# Fitting a nanobody to a bacterial sorting domain

The target is the secretion system C-terminal sorting domain-containing protein of Flavipsychrobacter stenotrophus, possibly just one domain of it: MNDVTIIPNPAHNIISVQVTNSNTNGTVELINTIGQLVGKQAISSGTTSMDISALPTGLYIAVVHVNGAMVVKKVQKL

The starting binder is a 116-residue nanobody: EVQLVESGGGLVQAGGSLGLSCSASGLISRFIFMGWYRQAPGKQREFVARINRLGDTQYADTVKGRFTISRDNAKNTVYLQMNSLKPEDTAVYYCSSLDNLFGLYWGQGTLVTVSS

This is the structural model for those sequences.
């Protein structure tokens, strides 16, 4: 089971992307609502942090690839 | 409800080429992206390629330079051109999409077999 948590949400500057299985490698891609990639990070040991301080205020989608699954989460940038 | 239908799978020899297509039907709003995943027997499903509404593409490292994703906006269809195929490309290929209501959809899959 690969539950994904993104905190804080809403966020000002930094989000933490956490996968329930902490030994999991993967990727997180942050995209805007028209599908443009605005950030990409590797996930090691089930977690990673992304600096989003430069992104405009708005809604974003985190696409997380882990253990052969794709999980999408909404991220509200303040 | 969105339905995704893949076609083009089949048997091909190593070094050969094969084209897949995926048509979207049903209640269709604007897609954020459409793409392809694959699952080999006994393996986890893995990302292959993705294209957004602007035509920006992303590829798995294992397929870069060999596979090309493209989209026909008029037909709501995405294509995957697979060149220089290898036996390790053998898998069921799944179409996926994320719509602007954040609905994630999957097709039923099409089998690609690459023989040596």
């Amino acid at each position: 089971m690969n539950d994904v948590t993104i905190i804080p949400n809403p966020a000002h500057n930094i989000i933490s992307v956490q996968v329930t299985n902490s030994n999991t490698n993967g990727t997180v891609e942050l995209i805007n609502t028209i599908g443009q990639l605005v950030g990409k990070q590797a996930i090691s040991s089930g977690t990673t942090s992304m600096d989003i301080s430069a992104l405009p205020t708005g809604l974003y989608i985190a696409v997380v690839h882990v253990n052969g699954a794709m999980v999408v989460k909404k991220v509200q940038k303040l | 409800e969105v339905q995704l239908v893949e076609s083009g799978g089949g048997l091909v020899q190593a070094g050969g080429s094969l084209g897949l297509s995926c048509s979207a039907s049903g209640l269709i709003s604007r897609f954020i992206f459409m793409g392809w995943y694959r699952q080999a027997p006994g393996k986890q499903r893995e990302f292959v390629a993705r294209i957004n509404r602007l035509g920006d593409t992303q590829y798995a490292d294992t397929v870069k330079g060999r596979f090309t994703i493209s989209r026909d906006n008029a037909k709501n269809t995405v294509y995957l051109q697979m060149n220089s195929l290898k036996p390790e490309d053998t898998a069921v290929y799944y179409c996926s999409s994320l719509d602007n209501l954040f609905g994630l959809y999957w097709g039923q899959g099409t089998l690609v077999t690459v023989s040596s």

Residues are numbered sequentially along each chain, without an antibody numbering scheme. The site includes hydrophobic target residues on strands (Ile31, Ile61, Val63, Met70, Val72), along with Glu29, His65, Lys74 and a loop spanning Asn32 to Leu37. Of the nanobody's three binding loops, CDR1 meets target Ile31, CDR2 covers Glu29 and the target loop, and CDR3 lies against the strands, assisted by framework residues.

All structures and outcomes here are computed rather than measured, with each mutation's effect inferred from how a structure prediction model rates the interface. Each round mutates the current lead, initially the starting binder, and is judged against it.

## The contacts of CDR2 and CDR3

What happens when the binder takes Asn52Pro and Leu98Pro? Predicted affinity falls sharply. Asn52 in CDR2 hydrogen-bonds to the backbone of target Gly35, and Leu98 in CDR3 rests on target Val72. The model cannot reliably place the mutant, perhaps because proline donates no hydrogen bond and constrains both loops.

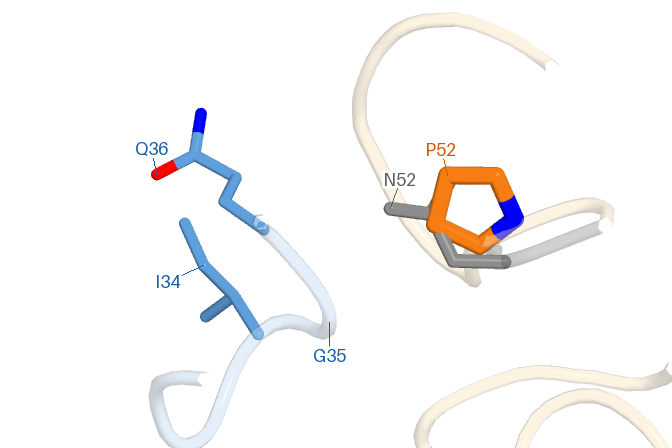
Asn52Pro, with the old side chain gray and the new one orange, beside target Ile34, Gly35 and Gln36 in blue. These views use one predicted model apiece and draw its polar contacts as dashes; the description keeps to bonds found in a majority of the models.

How do Asn52Gln and Asp56Ser, both in CDR2, fare? They make a poorer predicted binder, with no dependable placement. Glutamine keeps the amide that bonds to target Gly35, but its extra carbon may misalign it. Serine shortens and neutralizes a side chain that only grazes target Gln36.

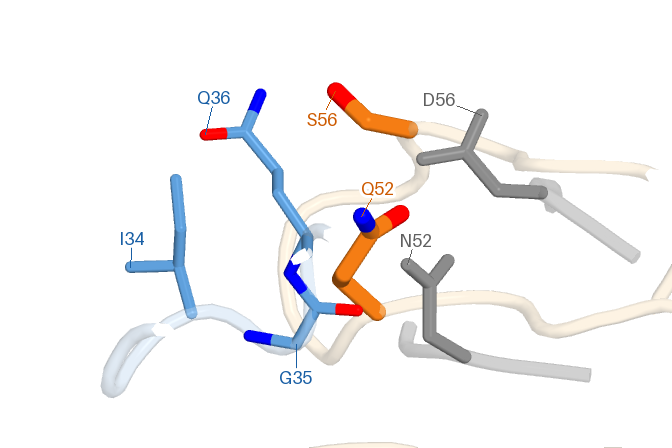
Asn52Gln and Asp56Ser near target Ile34, Gly35 and Gln36.

What about Arg53Asn in CDR2 with Leu104Tyr in CDR3? The modelled interface deteriorates. Arg53 only brushes target Ile34, whereas Leu104 sits against target Met70. A bulky ring may fit poorly there, though the mutant's position is too uncertain to tell.

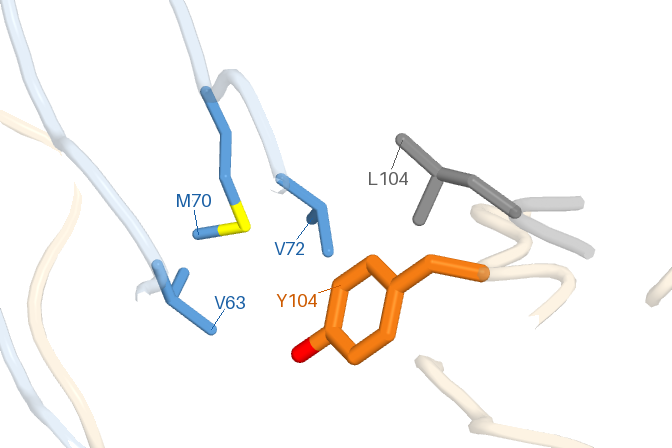
Leu104Tyr beside target Val63, Met70 and Val72.

How does CDR3 respond to Leu98Ser and Phe102Val? Predicted affinity decreases. Leu98 covers target Val72, and Phe102 reaches target Leu59, Ile61 and Lys74. The new contacts are unresolved, but shrinking both side chains probably buries less hydrophobic surface.

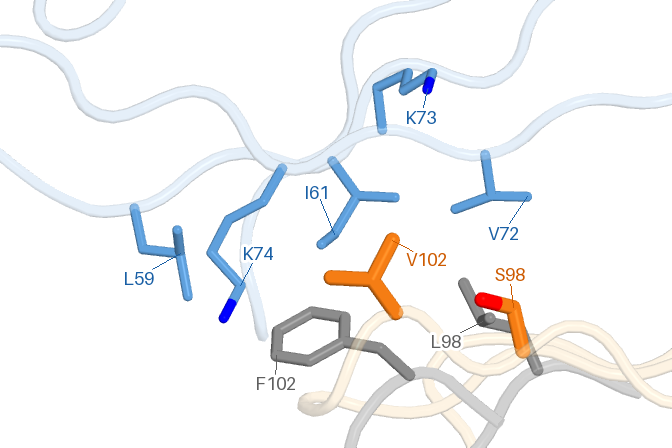
Leu98Ser and Phe102Val near target Leu59, Ile61, Val72 and Lys74.

What do Leu54Gly and Gln58Lys do in CDR2? By the model, this design is less likely to bind, and its placement is unclear. Glycine removes the side chain lying against target Ile34 and Gln36, while lysine adds a charge where Gln58 meets the target's nonpolar Leu37. Either could be costly.

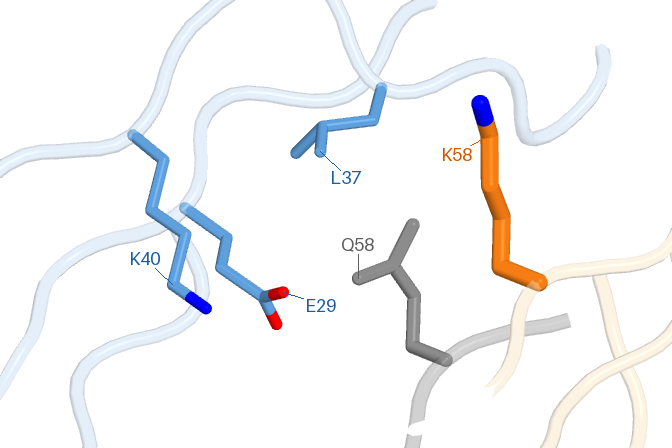
Gln58Lys beside target Glu29, Leu37 and Lys40.

And if Asn52Gln comes with Gln58Met? Predicted affinity falls, and no reliable arrangement emerges. Methionine is chemically a reasonable partner for target Leu37, but any benefit may be outweighed by disturbing the bond to target Gly35.

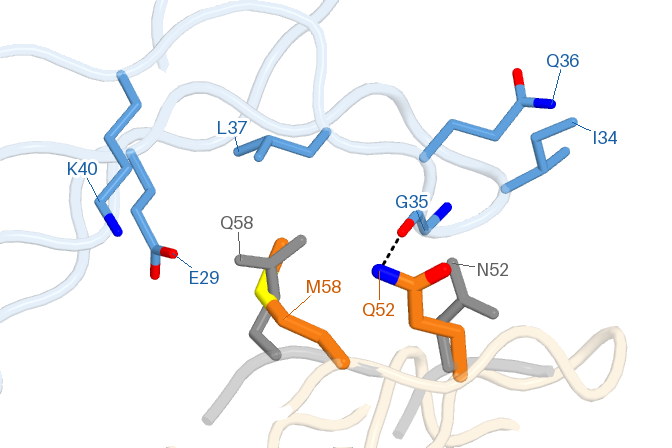
Asn52Gln and Gln58Met along target Ile34 to Leu37.

What follows from Asn52Asp with Arg53Asn? The result is a much poorer predicted binder that the model cannot position with confidence. Aspartate resembles asparagine in shape, but its side chain cannot donate a hydrogen bond, which may matter at target Gly35. Arg53's light touch on target Ile34 may also be lost.

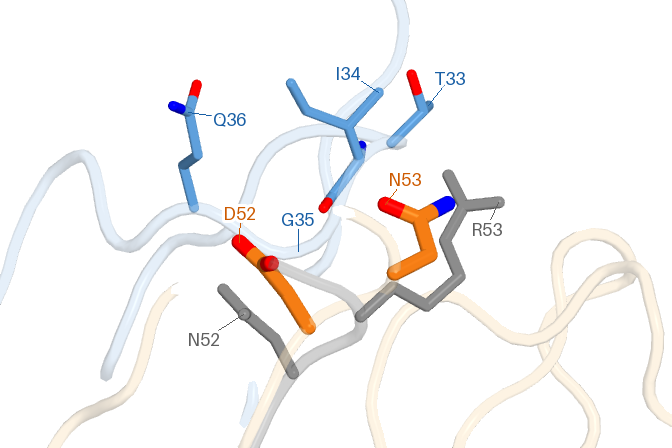
Asn52Asp and Arg53Asn along target Thr33 to Gln36.

Where do Phe102Leu and Leu104Lys take CDR3? Predicted affinity rises, and this design becomes the current lead. Leu102 keeps contact with target Ile61 and Lys74 while trading Leu59 for Val72. Lys104 lies along target Met70 and Val72 and adds a hydrogen bond to Met70's backbone. Lysine's hydrocarbon stem and polar tip plausibly suit this strand, but either mutation could be responsible for the gain.

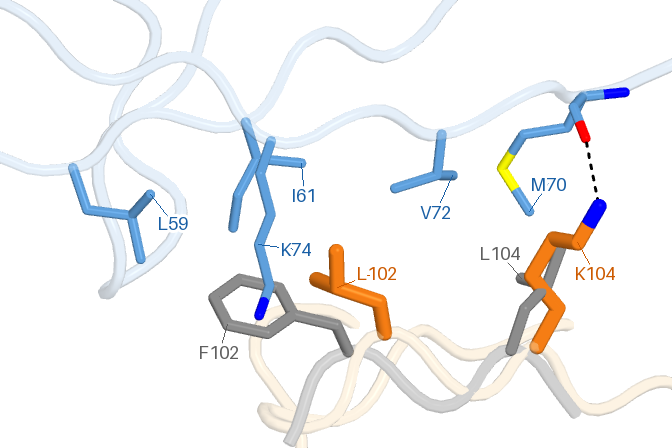
Phe102Leu and Leu104Lys with target Leu59, Ile61, Met70, Val72 and Lys74.

## Around target Glu29 and the neighbouring loop

What is the effect of Ile32Val in CDR1 with Arg50Ser in CDR2? The modelled interface deteriorates badly, leaving no trustworthy placement. Ile32 skims target Ile31, Thr33 to Gly35, and Ile61, while Arg50 forms a salt bridge with target Glu29. Serine cannot replace that charge pair, which seems more serious than trimming a carbon from Ile32.

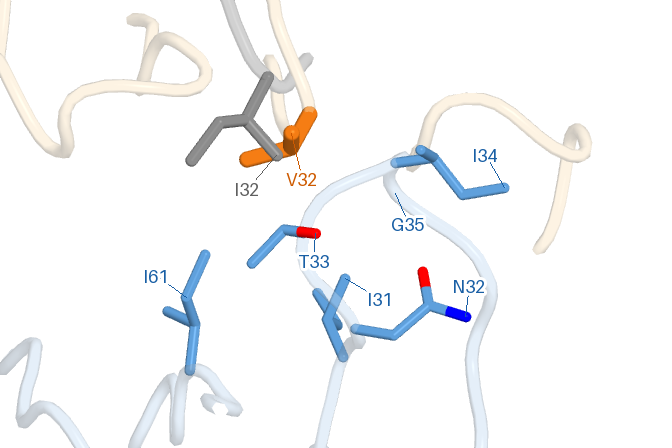
Ile32Val near target Ile31 to Gly35 and Ile61.

How do Asp56Glu and Thr57Ala play out in CDR2? They give a better predicted binder, and both join the current lead. Where Asp56 hardly reaches target Gln36, Glu56 hydrogen-bonds to it, probably thanks to its extra carbon. Position 57 has no consistent target contact before or after, so its contribution is unknown.

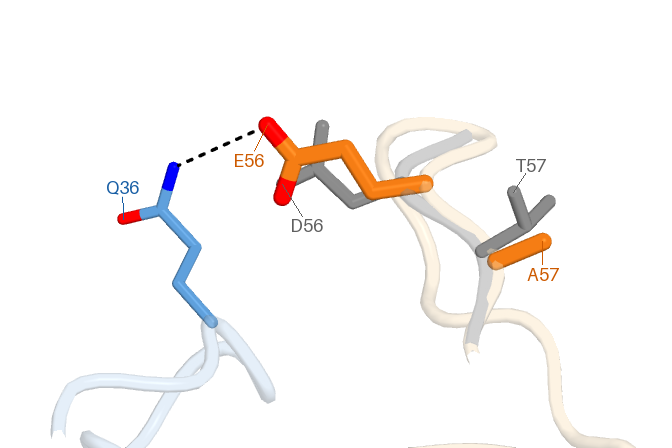
Asp56Glu and Thr57Ala with target Gln36.

What does a round of Arg50Asn and Leu54Ile bring? Predicted affinity falls steeply, and the binder's position becomes uncertain. Neutral asparagine cannot form the salt bridge to target Glu29, and isoleucine, branching closer to the backbone, may fit differently where Leu54 meets target Gln36.

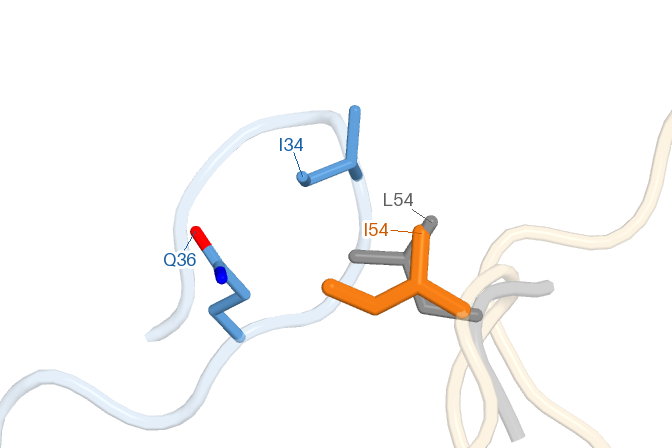
Leu54Ile beside target Ile34 and Gln36.

What if Phe33Met in CDR1 accompanies Arg50Lys? The design is far less likely to bind, by the model, even though Lys50 keeps the salt bridge to target Glu29. Phe33 contacts target Ile31 and Met70, whereas Met33 meets Gly35 instead. Binder Tyr37, Phe47 and Glu56 also lose their respective interactions with target Met70, His65 and Gln36, suggesting a wider shift.

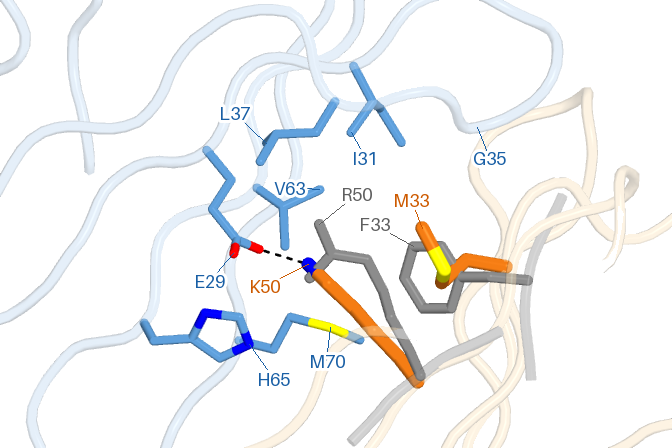
Phe33Met and Arg50Lys with target Glu29, Ile31, Gly35 and Met70.

How does the binder take Arg50Met and Asn52Met? Predicted affinity decreases greatly, with no convincing complex. Methionine can replace neither the salt bridge to target Glu29 nor the hydrogen bond to target Gly35, so both polar partners are probably left unsatisfied.

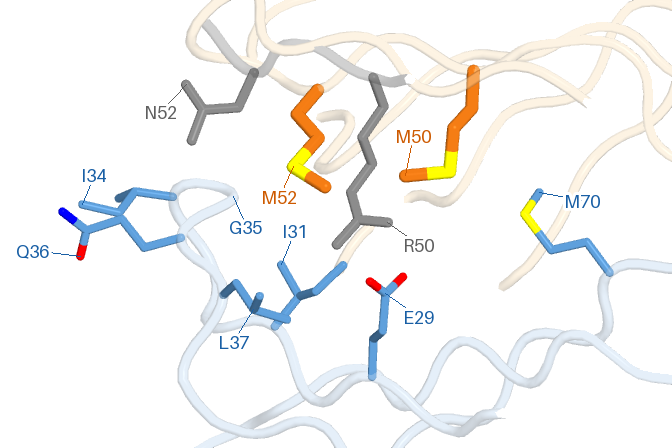
Arg50Met and Asn52Met near target Glu29, Ile31 and Gly35.

## The hydrophobic strands and their borders

What comes of Ile32Gln with Lys104Arg? This is a far poorer predicted binder, and its contacts cannot be read reliably. Glutamine brings a polar group close to the target's Ile31, Ile34 and Ile61. Arginine keeps the charge, but its broad tip may not reproduce lysine's bond to the backbone of target Met70.

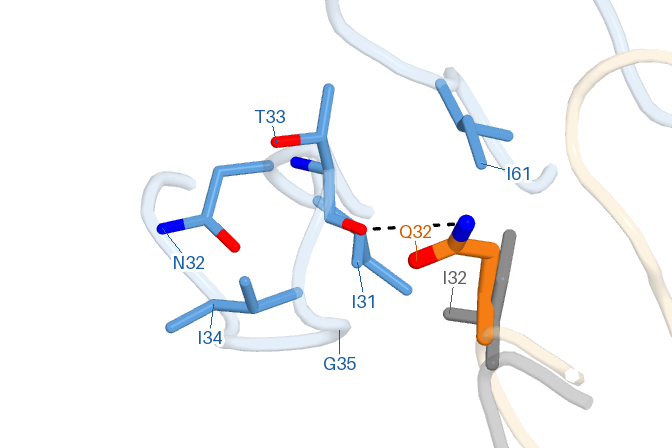
Ile32Gln near target Ile31 to Gly35 and Ile61.

How does CDR1 handle Ile32Leu and Phe33Leu? The modelled interface deteriorates. Leu32 turns glancing contacts with target Ile34 and Gly35 into firmer ones, while Leu33 keeps target Ile31 but loses Met70. The aromatic ring's reach may be worth more than the new packing.

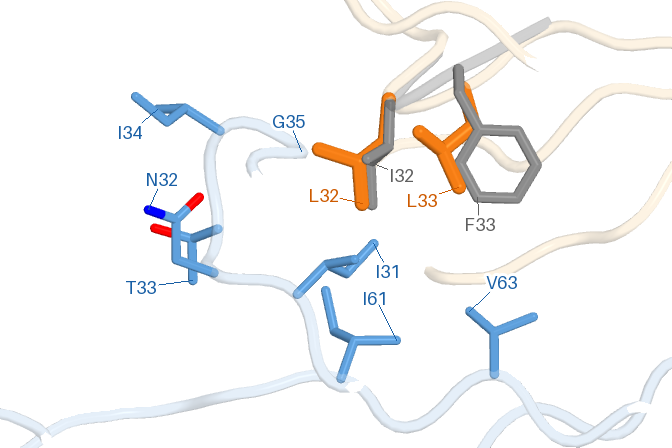
Ile32Leu and Phe33Leu with target Ile31, Ile34, Gly35 and Val63.

What about Arg50Thr and Arg53Lys in CDR2? Predicted affinity falls a long way. Lys53 engages target Ile34 more than Arg53 does, but Thr50 makes no lasting contact, and losing the bridge to target Glu29 probably dominates. Binder Tyr37 also leaves target Met70, and binder Arg45 and Glu56 lose hydrogen bonds to target Gly68 and Gln36.

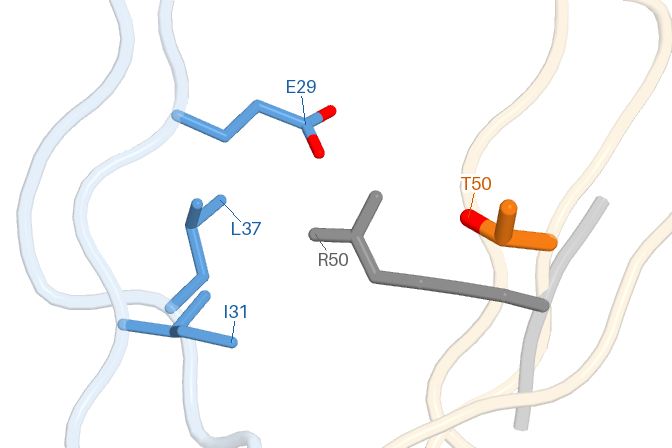
Arg50Thr beside target Glu29, Ile31 and Leu37.

How do Ile32Leu and Arg50Lys behave together? The modelled interface deteriorates severely. Leu32 settles against target Ile31 and Ile34, and Lys50 still pairs with target Glu29. Yet binder Tyr37, Glu56 and Gln58 lose their interactions with target Met70, Gln36 and Leu37. Both Lys50 designs suffer similar losses, hinting that arginine's shape matters as well as its charge.

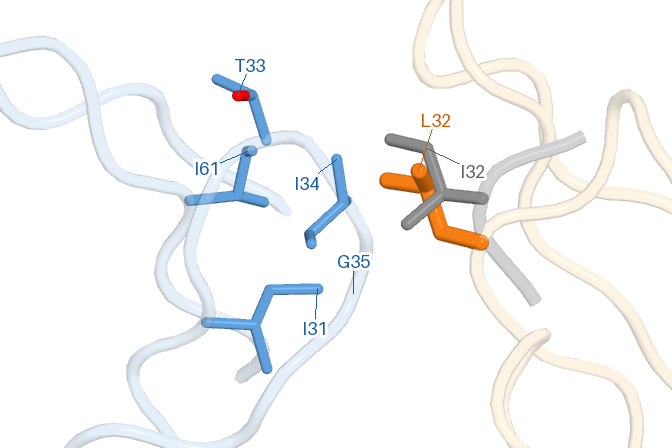
Ile32Leu near target Ile31, Thr33, Ile34, Gly35 and Ile61.

What do Gln58Asn in CDR2 and Ser96Ala in CDR3 change? Predicted affinity increases, and both enter the current lead. The shorter Asn58 still touches target Leu37, position 96 has no persistent target contact in either form, and binder Tyr37 loses target Met70. These contacts do not explain the gain.

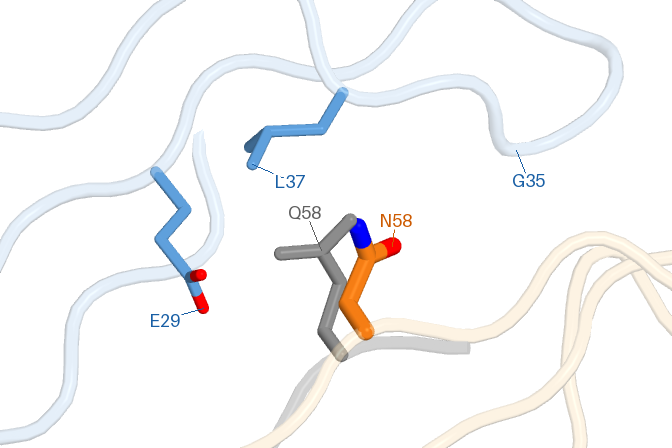
Gln58Asn beside target Glu29, Gly35 and Leu37.

What happens with Met34Thr in CDR1 and Lys104Ile in CDR3? Predicted affinity is essentially unchanged, so the current lead stays. Binder position 34 makes no regular target contact either way. Ile104 still covers target Met70 and Val72 but lacks the backbone hydrogen bond, and binder Leu102 loses Val72. Gains elsewhere may compensate: binder Phe33 reaches target Val63, Tyr37 regains target Met70, and Arg53 forms a backbone-to-backbone hydrogen bond with target Ile34.

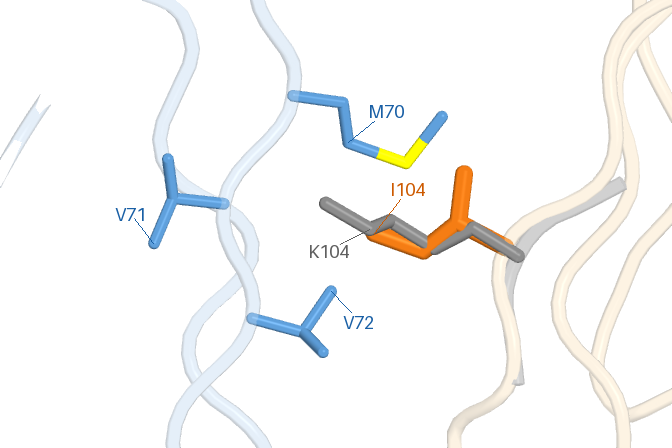
Lys104Ile beside target Met70, Val71 and Val72.

## The whole interface

The best design carries Asp56Glu, Thr57Ala, Gln58Asn, Ser96Ala, Phe102Leu and Leu104Lys, and is a far better predicted binder than the start.

Its sequence is: EVQLVESGGGLVQAGGSLGLSCSASGLISRFIFMGWYRQAPGKQREFVARINRLGEANYADTVKGRFTISRDNAKNTVYLQMNSLKPEDTAVYYCASLDNLLGKYWGQGTLVTVSS

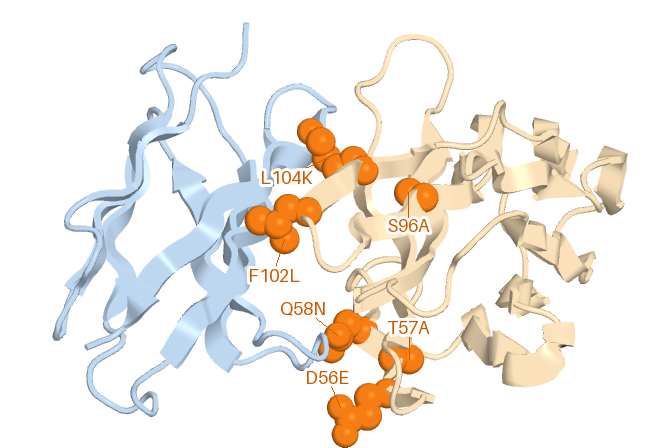
The final complex, with the target pale blue, the binder pale orange and the side chains that differ from the start as orange spheres.

So what does this target want from a binder? Mutations always come in pairs here, so preferences at single positions are inferences.

In CDR2, the predictions favor Arg50 opposite target Glu29 and Asn52 bonded to the backbone of target Gly35. Every round that replaces either ends worse, even with close relatives such as lysine or glutamine. They also favor a side chain at 56 long enough to hydrogen-bond to target Gln36, with Leu54 against the same loop and a compact Asn58 beside target Leu37.

Over the strands, they favor hydrophobic cover: aromatic Phe33 on target Ile31 and Met70, Leu98 on target Val72, and Leu102 across target Ile61, Val72 and Lys74. Position 104 seems to need an aliphatic stretch spanning target Met70 and Val72, which lysine and isoleucine both supply. The framework, left unmutated, completes the interface, with Tyr37 and Phe47 at target His65, Gln44 and Arg45 at target Asn67 and Gly68, and Trp106 at target Met70.

The predictions argue against prolines at binder positions 52 and 98, shrinking 98 and 102 together, broad side chains such as tyrosine or arginine at 104, and the tested replacements of Ile32, Phe33 and Leu54. Most consistently, they favor leaving Arg50 and Asn52 in place.